Designing a minibinder against a DUF1287 domain-containing protein

The target was a DUF1287 domain-containing protein, or possibly one domain of it: MTIITTAQGFSEKLSNAGILISHDYVVYDGSYRKIDYPNGDVPPHIGVCTDVIIRAYRKVGIDLQKDMHLDIKANVDKYWKVKRPNTDIDHRRVSNMHVFFKRKGKVLPITTNPNDYKPGDIVCWKLGTLDHVGLVVDRKSSDGKRYLVVHNIGSGQNIDDFLFSARIVGHYTYQ

The starting design was a 75-residue minibinder: MEEELEKIDFIISTGPPPKSEEEAKEKAKKILKELGIEDEDVEYYFIKRANGNILVILIKKDGKSKPIVPIVFKN

In silico complex, binder last:
Amino acid sequence: MTIITTAQGFSEKLSNAGILISHDYVVYDGSYRKIDYPNGDVPPHIGVCTDVIIRAYRKVGIDLQKDMHLDIKANVDKYWKVKRPNTDIDHRRVSNMHVFFKRKGKVLPITTNPNDYKPGDIVCWKLGTLDHVGLVVDRKSSDGKRYLVVHNIGSGQNIDDFLFSARIVGHYTYQ
Amino acid sequence: MEEELEKIDFIISTGPPPKSEEEAKEKAKKILKELGIEDEDVEYYFIKRANGNILVILIKKDGKSKPIVPIVFKN
């Protein structure tokens, strides 16, 4: 038994969680919502791109709201977008996910090689001024060359051939 | 006031789905014209969805704007 086997097991579970939640009816809604802490979520029929990541992790037993809040509270000076910690929204900002995954996860190379992006990887993009995040899942593009992404970019939680459709600015795993 | 996350509006196009990226681009150009947006000012991103729909993302070339509107082509 090796650590590689354990890591592949988690990445597969996270990928499966992403695929599962892509079947949920979700409308994109960036409005502020007060939510519970820990294990808080906005109403299940709404979300933004970060909520795909949060909900996939929840399916595998990880509460990113809590994990991120604990790090933000202890390290506010590392989170340039945070003036005062806020459990309603901090974990739902892509900028804060960048900082959190760099601090507590693994940073993977940003490349143009599709083979460097595997199911369970978290990828961040920039589209003009829009910060975006999605999850690589175990589904292949029609030409078989790259894995698809589950994300919400304004029309619900969808599996799209999106990996190289915008400038990649982050590539992470977290467990 | 409470902070907000990004707002994204999107357009659902009804009618026959485009058969090619070229046809999808032509349909998207008509939508841009109705919005008063010049075609040369935007980049088009054509994305295949697992459910068979086509997503078009329109981004102004100025690098300072968020996506104009995602357009979903459905049956």

The binder met the site in three places. Its N-terminal loop lay across target loops, with binder Leu5 nestled among target Gly30, Val48, Ile89, Arg92 and Arg93. Its second strand ran beside target Asn158 to Phe162, making backbone hydrogen bonds and a salt bridge. Its third strand set Ile57 and Ile59 against the target's hydrophobic Ile153 and Leu127.

All structures and binding changes here were computed, and none was measured in the lab. A script chose the replacements and applied them to the best design so far, called the template.

1. S65Y replaced a binder loop serine that grazed target Thr129. Predicted binding was greatly reduced, and the model could not place the binder with confidence. A bulky ring may have been hard to accommodate, but so faint an original contact explained little.

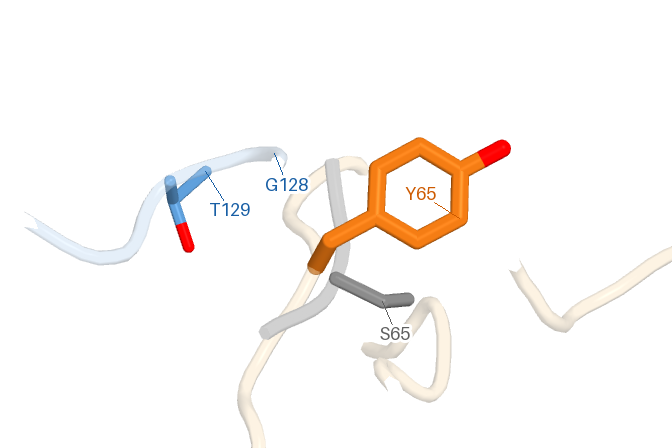
S65Y beside target Gly128 and Thr129, with the old side chain in gray, the new one in orange and target residues in blue. Only one of the repeated predictions is pictured each time, with dashes for its possible hydrogen bonds; the text follows the consensus of the predictions, so the two can differ.

2. I59Y changed a third-strand isoleucine that rested against target Leu127. By the model, this design was far less likely to bind. No reliable pose emerged. Tyrosine is longer than isoleucine and has a polar tip, so it may have fitted this hydrophobic contact poorly.

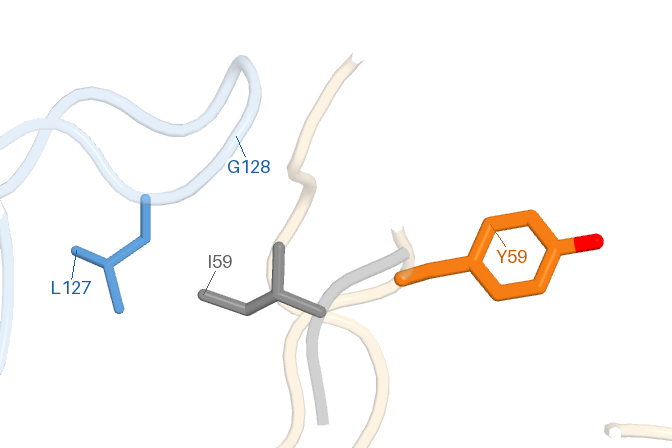
I59Y near target Leu127 and Gly128, with the variant laid onto the template's pose.

3. E3Q+E4Y+R49H altered three charged binder residues. Glu3 had formed a salt bridge with target Arg93, Glu4 had skimmed the surface nearby, and Arg49 had paired with target Asp160 while contacting target Ser155 and Asn158. The combination was predicted to weaken binding sharply. Binder His49 hydrogen-bonded to target Ser155 and Asp160, but the pose shifted, bringing Gln3 to target Leu130 and leaving Tyr4 only brushing target Gly30. Losing both salt bridges was a plausible cause, although the replacements could not be judged separately.

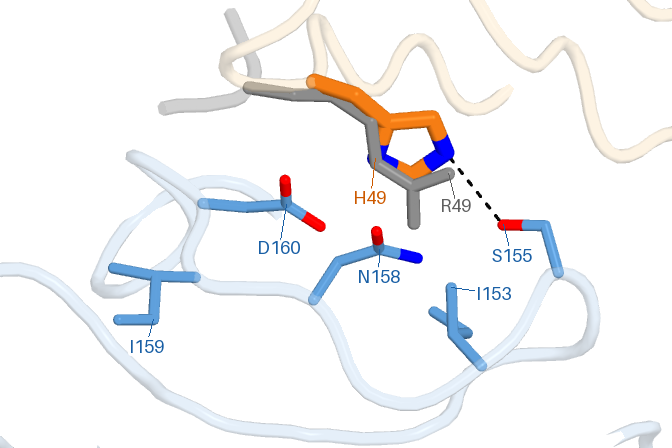
R49H among target Ile153, Ser155, Asn158, Ile159 and Asp160.

4. E4Q+L55F+K66E changed binder residues with only glancing contacts: Glu4 near target Gly30 and Arg93, Leu55 near target Ile153 and Asp160, and Lys66 near target Thr129. Predicted binding was reduced. Gln4 made a backbone hydrogen bond to target Arg93 and Phe55 leaned on target Ser155, while Glu66 found no lasting partner. Binder Leu5 also lost touch with target Arg93, so the new contacts may have come at the expense of the existing fit.

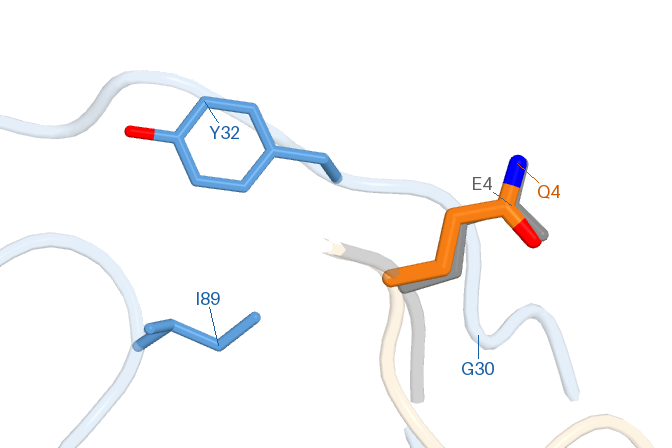
E4Q with target Gly30, Tyr32 and Ile89.

5. P67V replaced a loop proline that lay against target Leu130. The model rated this design less likely to bind. Valine did not keep the contact, and binder Leu5 and Ala50 lost interactions with target Arg93 and Ile159, respectively. The proline may have helped to shape its loop as well as covering a hydrophobic residue.

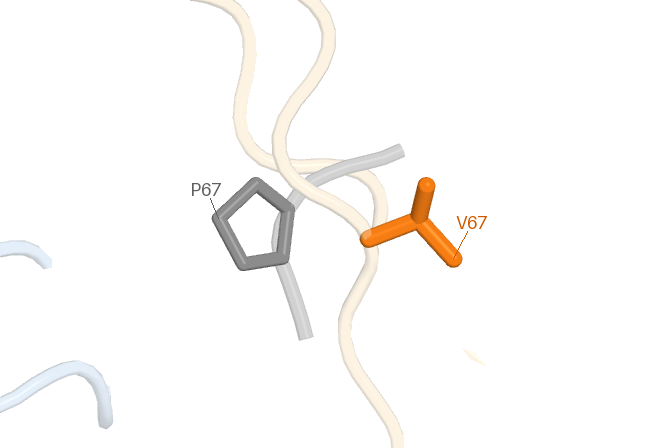
P67V with the old binder laid onto the new pose and no target residue close enough to draw.

6. E6P changed an N-terminal loop glutamate that touched target Leu130 and hydrogen-bonded through its backbone to target Tyr28. Predicted binding improved, and this design became the template. Pro6 kept both interactions, although the backbone bond from binder Ala50 to target Ile159 disappeared. Proline restricts backbone motion and carries no charge, so it may have steadied the loop while giving the target's leucine a more suitable neighbor.

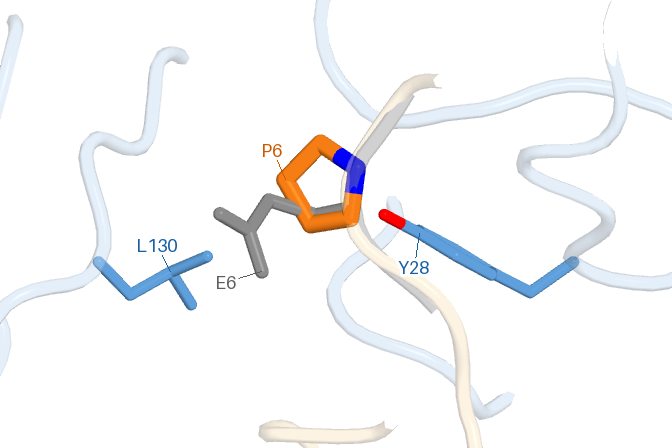
E6P beside target Tyr28 and Leu130.

7. E43Y+L55K+I57E altered the binder's strands, where Glu43 had grazed target Gly128, Leu55 had grazed target Ser155, and Ile57 had sat against target Ile153. Predicted binding fell steeply. The binder took a different pose, with Tyr43 against the target's Leu127 to Leu130 stretch and Lys55 in a salt bridge with target Asp160. Binder Glu57 still touched target Ile153 and hydrogen-bonded to target Ser155, but it also lay close to target Asp160. Repulsion between these acids may have helped to outweigh the new contacts.

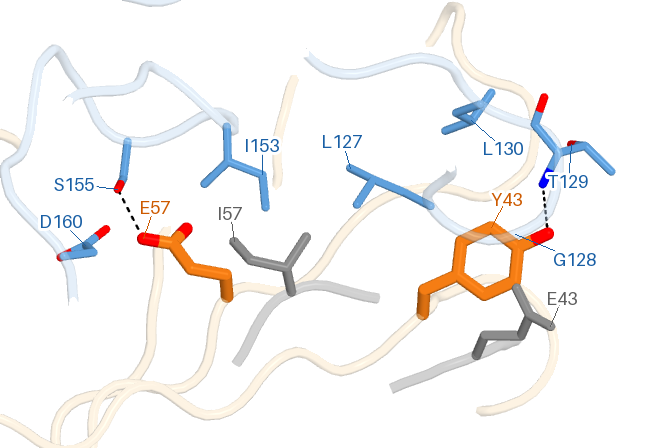
E43Y and I57E with target Leu127 to Leu130, Ile153, Ser155 and Asp160.

8. E2Q removed the charge from a binder residue that rested on target Tyr32. Predicted binding was essentially unchanged, and the template kept its glutamate. Gln2 made no persistent contact, which suggested that this interaction at the tip of the chain contributed little.

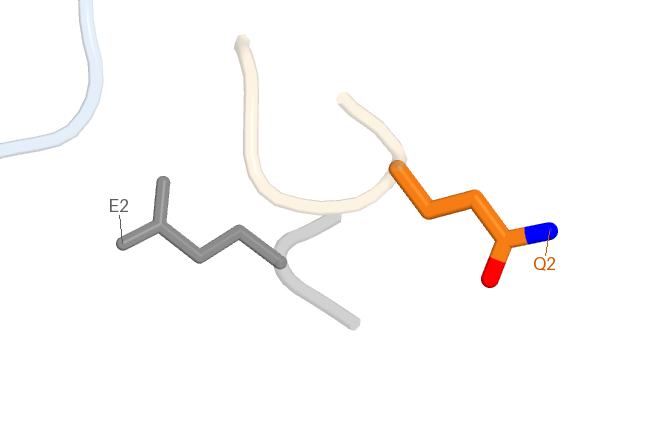
E2Q with the old binder laid onto the new pose and no target residue within drawing range.

9. E2W+E3Y+F46Y replaced binder Glu2, which touched target Tyr32, Glu3, which formed the salt bridge with target Arg93, and Phe46, which skimmed target Phe162 and Ser165. Together they were predicted to weaken binding. In a shifted pose, Trp2 made a backbone hydrogen bond to target Arg93, Tyr3 met target Ile89, and Tyr46 had no regular partner. Binder Ala50 regained its bond to target Ile159, but this perhaps failed to offset the lost salt bridge and the lost hydrogen bonds to target Tyr28 and Gly128.

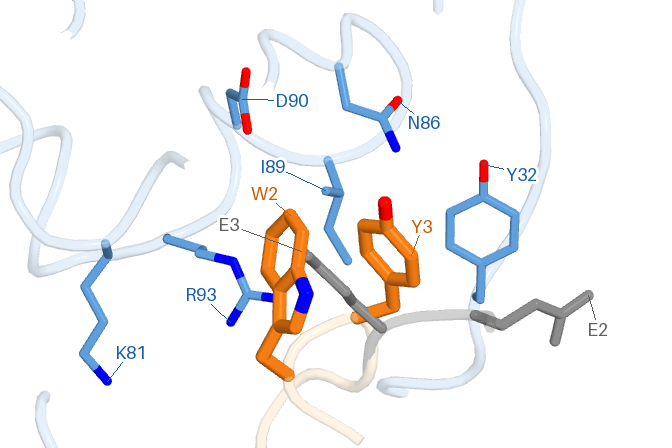
E2W and E3Y near target residues including Tyr32, Asn86, Ile89 and Arg93.

10. S65N changed a loop serine that had no consistent target contact in this template. The design was much less likely to bind, according to the model. Asn65 also stayed clear of the target, and binder Ala50 recovered its backbone bond to target Ile159. The contacts did not explain the drop.

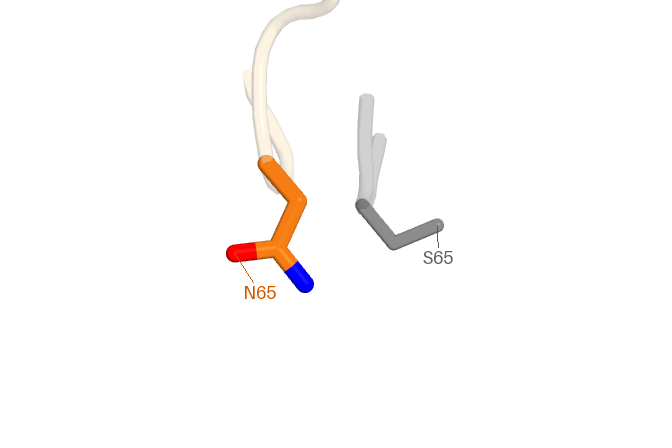
S65N, with no target residue near enough to be shown.

11. N53M replaced a third-strand asparagine that made no lasting contact with the target. The result was a reduction in predicted binding. Met53 found no partner either, but binder Glu3 traded its salt bridge with target Arg93 for contacts with target Tyr32 and Asn86. That trade may have mattered, though how the methionine would cause it was unclear.

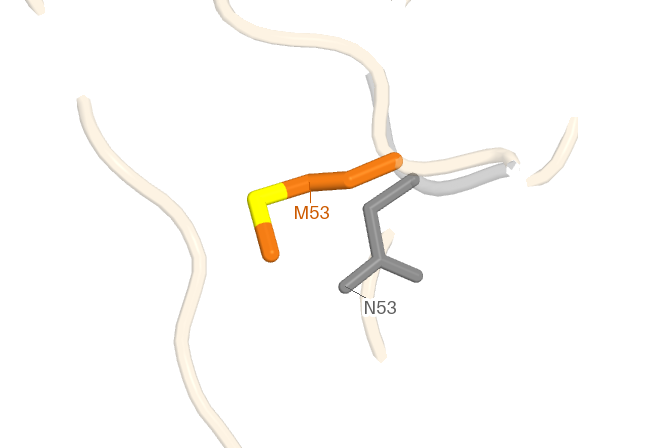
N53M on the binder's third strand, with no target residue close enough to draw.

12. E38D+E43D+S65N changed binder Glu38 and Ser65, neither in regular contact with the target, and Glu43, which brushed target Gly128. The set was predicted to strengthen binding, and all three joined E6P in the template. The new residues added no contacts themselves. Elsewhere, binder Glu3 settled against target Tyr32, and binder Ala50 regained its backbone bond and close fit with target Ile159. The benefit was probably indirect and could not be assigned to one replacement. S65N alone had restored the same bond yet fared much worse, so its effect seemed to depend on the accompanying changes.

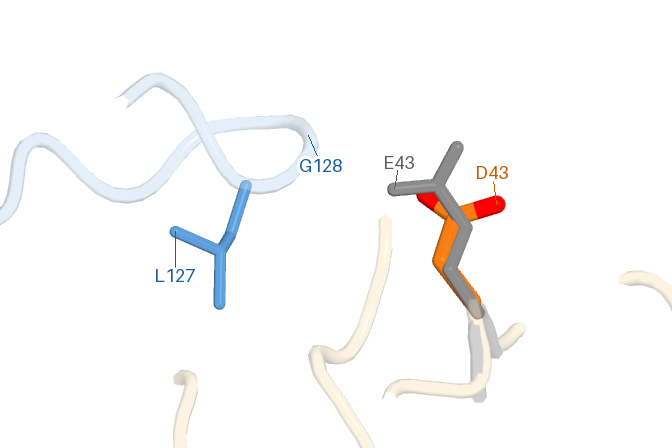
E43D beside target Leu127 and Gly128.

13. E2R+E4K+K48L replaced binder Glu2, now without a stable partner, and Glu4 and Lys48, whose backbones hydrogen-bonded to target Arg93 and Asp161, respectively. Predicted binding was strongly reduced. Arg2 hydrogen-bonded to target Tyr32 and Leu48 kept its backbone bond, but Lys4 made only faint contacts, and binder Glu3, Leu5 and Lys7 each lost some of theirs. Turning two acids into bases probably suited the region around target Arg92 and Arg93 poorly, though K48L may have contributed.

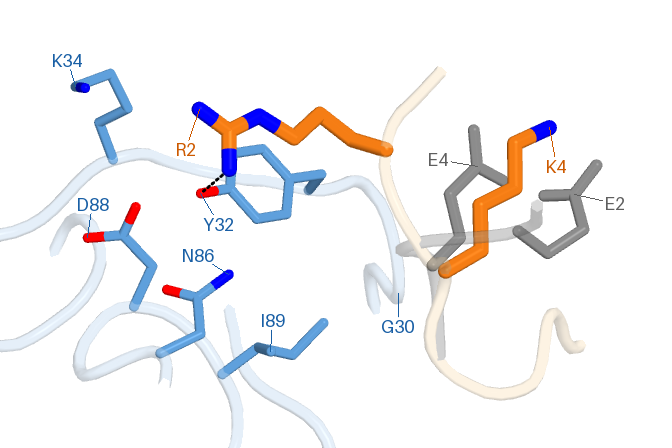
E2R and E4K near target residues including Gly30, Tyr32, Asn86 and Ile89.

14. I8L+K48F+R49S changed binder Ile8, which lay against target Tyr28 and Gly154, Lys48, with its backbone bond to target Asp161, and Arg49, which engaged target Ser155, Asn158 and Asp160. The model found binding far less likely. Leu8 held on only to target Tyr28, while Phe48 and Ser49 scarcely reached the target. Serine is too short and lacks the charge to stand in for arginine, which may have loosened this whole stretch of strand.

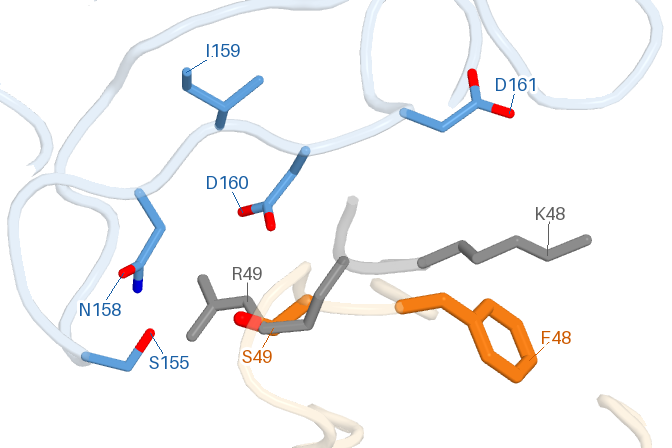
K48F and R49S with target Ser155 and Asn158 to Asp161.

15. L5V+A50D+K61Y replaced binder Leu5, seated in its pocket and backbone-bonded to target Gly30, along with Ala50, bonded to target Ile159, and Lys61, which grazed target Thr129. A large loss of predicted binding followed. The pose shifted, leaving Val5 just brushing target Gly30 and Tyr61 just brushing target Gly128. Asp50 kept the backbone bond, touched target Leu148 and gained a salt bridge with target Arg139. The vacated pocket was the likeliest cause, since valine has less reach than leucine, but L5V was not tested alone.

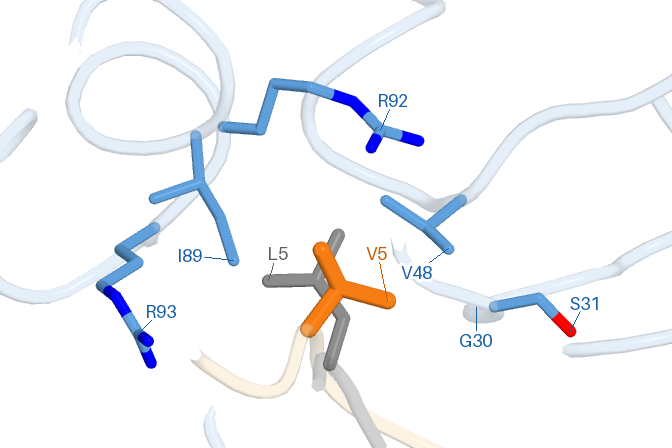
L5V among target Gly30, Ser31, Val48, Ile89, Arg92 and Arg93.

16. E2Q+K7S+R49T changed the binder's unengaged Glu2, its Lys7, which lay along target Gly30 and Ser31, and its Arg49, the partner of target Ser155, Asn158 and Asp160. These replacements were predicted to weaken binding severely. The model gave no trustworthy pose from which to read contacts. Because E2Q had been neutral in an earlier template, suspicion fell on the other two, especially the loss of arginine's salt bridge.

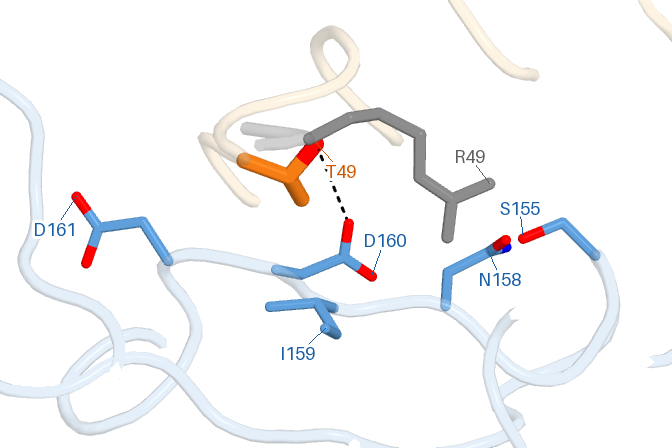
R49T with target Ser155 and Asn158 to Asp161.

The best overall was design 12, carrying E6P+E38D+E43D+S65N. Its interface was modelled with confidence, and its predicted binding was greatly improved over the start.

Its sequence was: MEEELPKIDFIISTGPPPKSEEEAKEKAKKILKELGIDDEDVDYYFIKRANGNILVILIKKDGKNKPIVPIVFKN

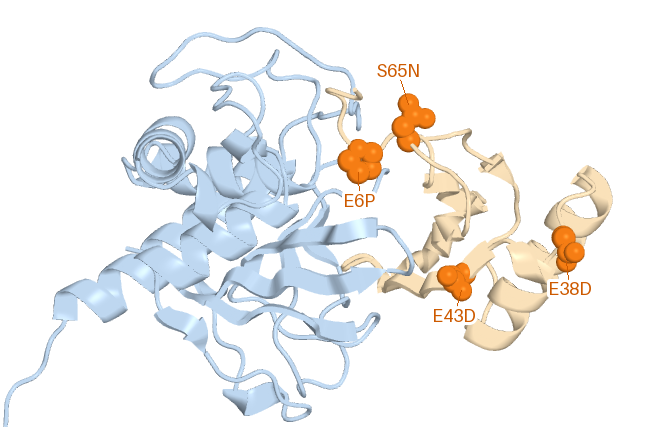
The whole final complex, with the target in pale blue, the binder in pale orange and the side chains that differ from the start as orange spheres.

Against this target, the predictions favored an N-terminal loop with a leucine at binder position 5, long enough to reach target Val48, Ile89, Arg92 and Arg93. They favored proline at position 6, beside target Tyr28 and Leu130, the only gain traced to a single replacement. They also favored keeping the binder's acidic Glu3 and Glu4 near target Arg93.

Along the strands, the model preferred arginine at binder position 49, facing target Ser155 and Asp160, flanked by backbone bonds from positions 48 and 50. Every design without that arginine fared far worse, although each carried other changes. The favored design also covered the target's hydrophobic residues, with binder Ile47 and Ile57 on target Ile153, binder Tyr45 and Ile59 on target Leu127, and binder Ile8 and Ile68 on target Tyr28.

The predictions argued against tyrosine at binder position 59 or 65, valine at 67 and methionine at 53. Less directly, they argued against a shorter side chain at 5, positive charges at 2 and 4, and an acid at 57 near target Asp160. Every design that moved the binder's pose had weaker predicted binding, whatever new contacts it made.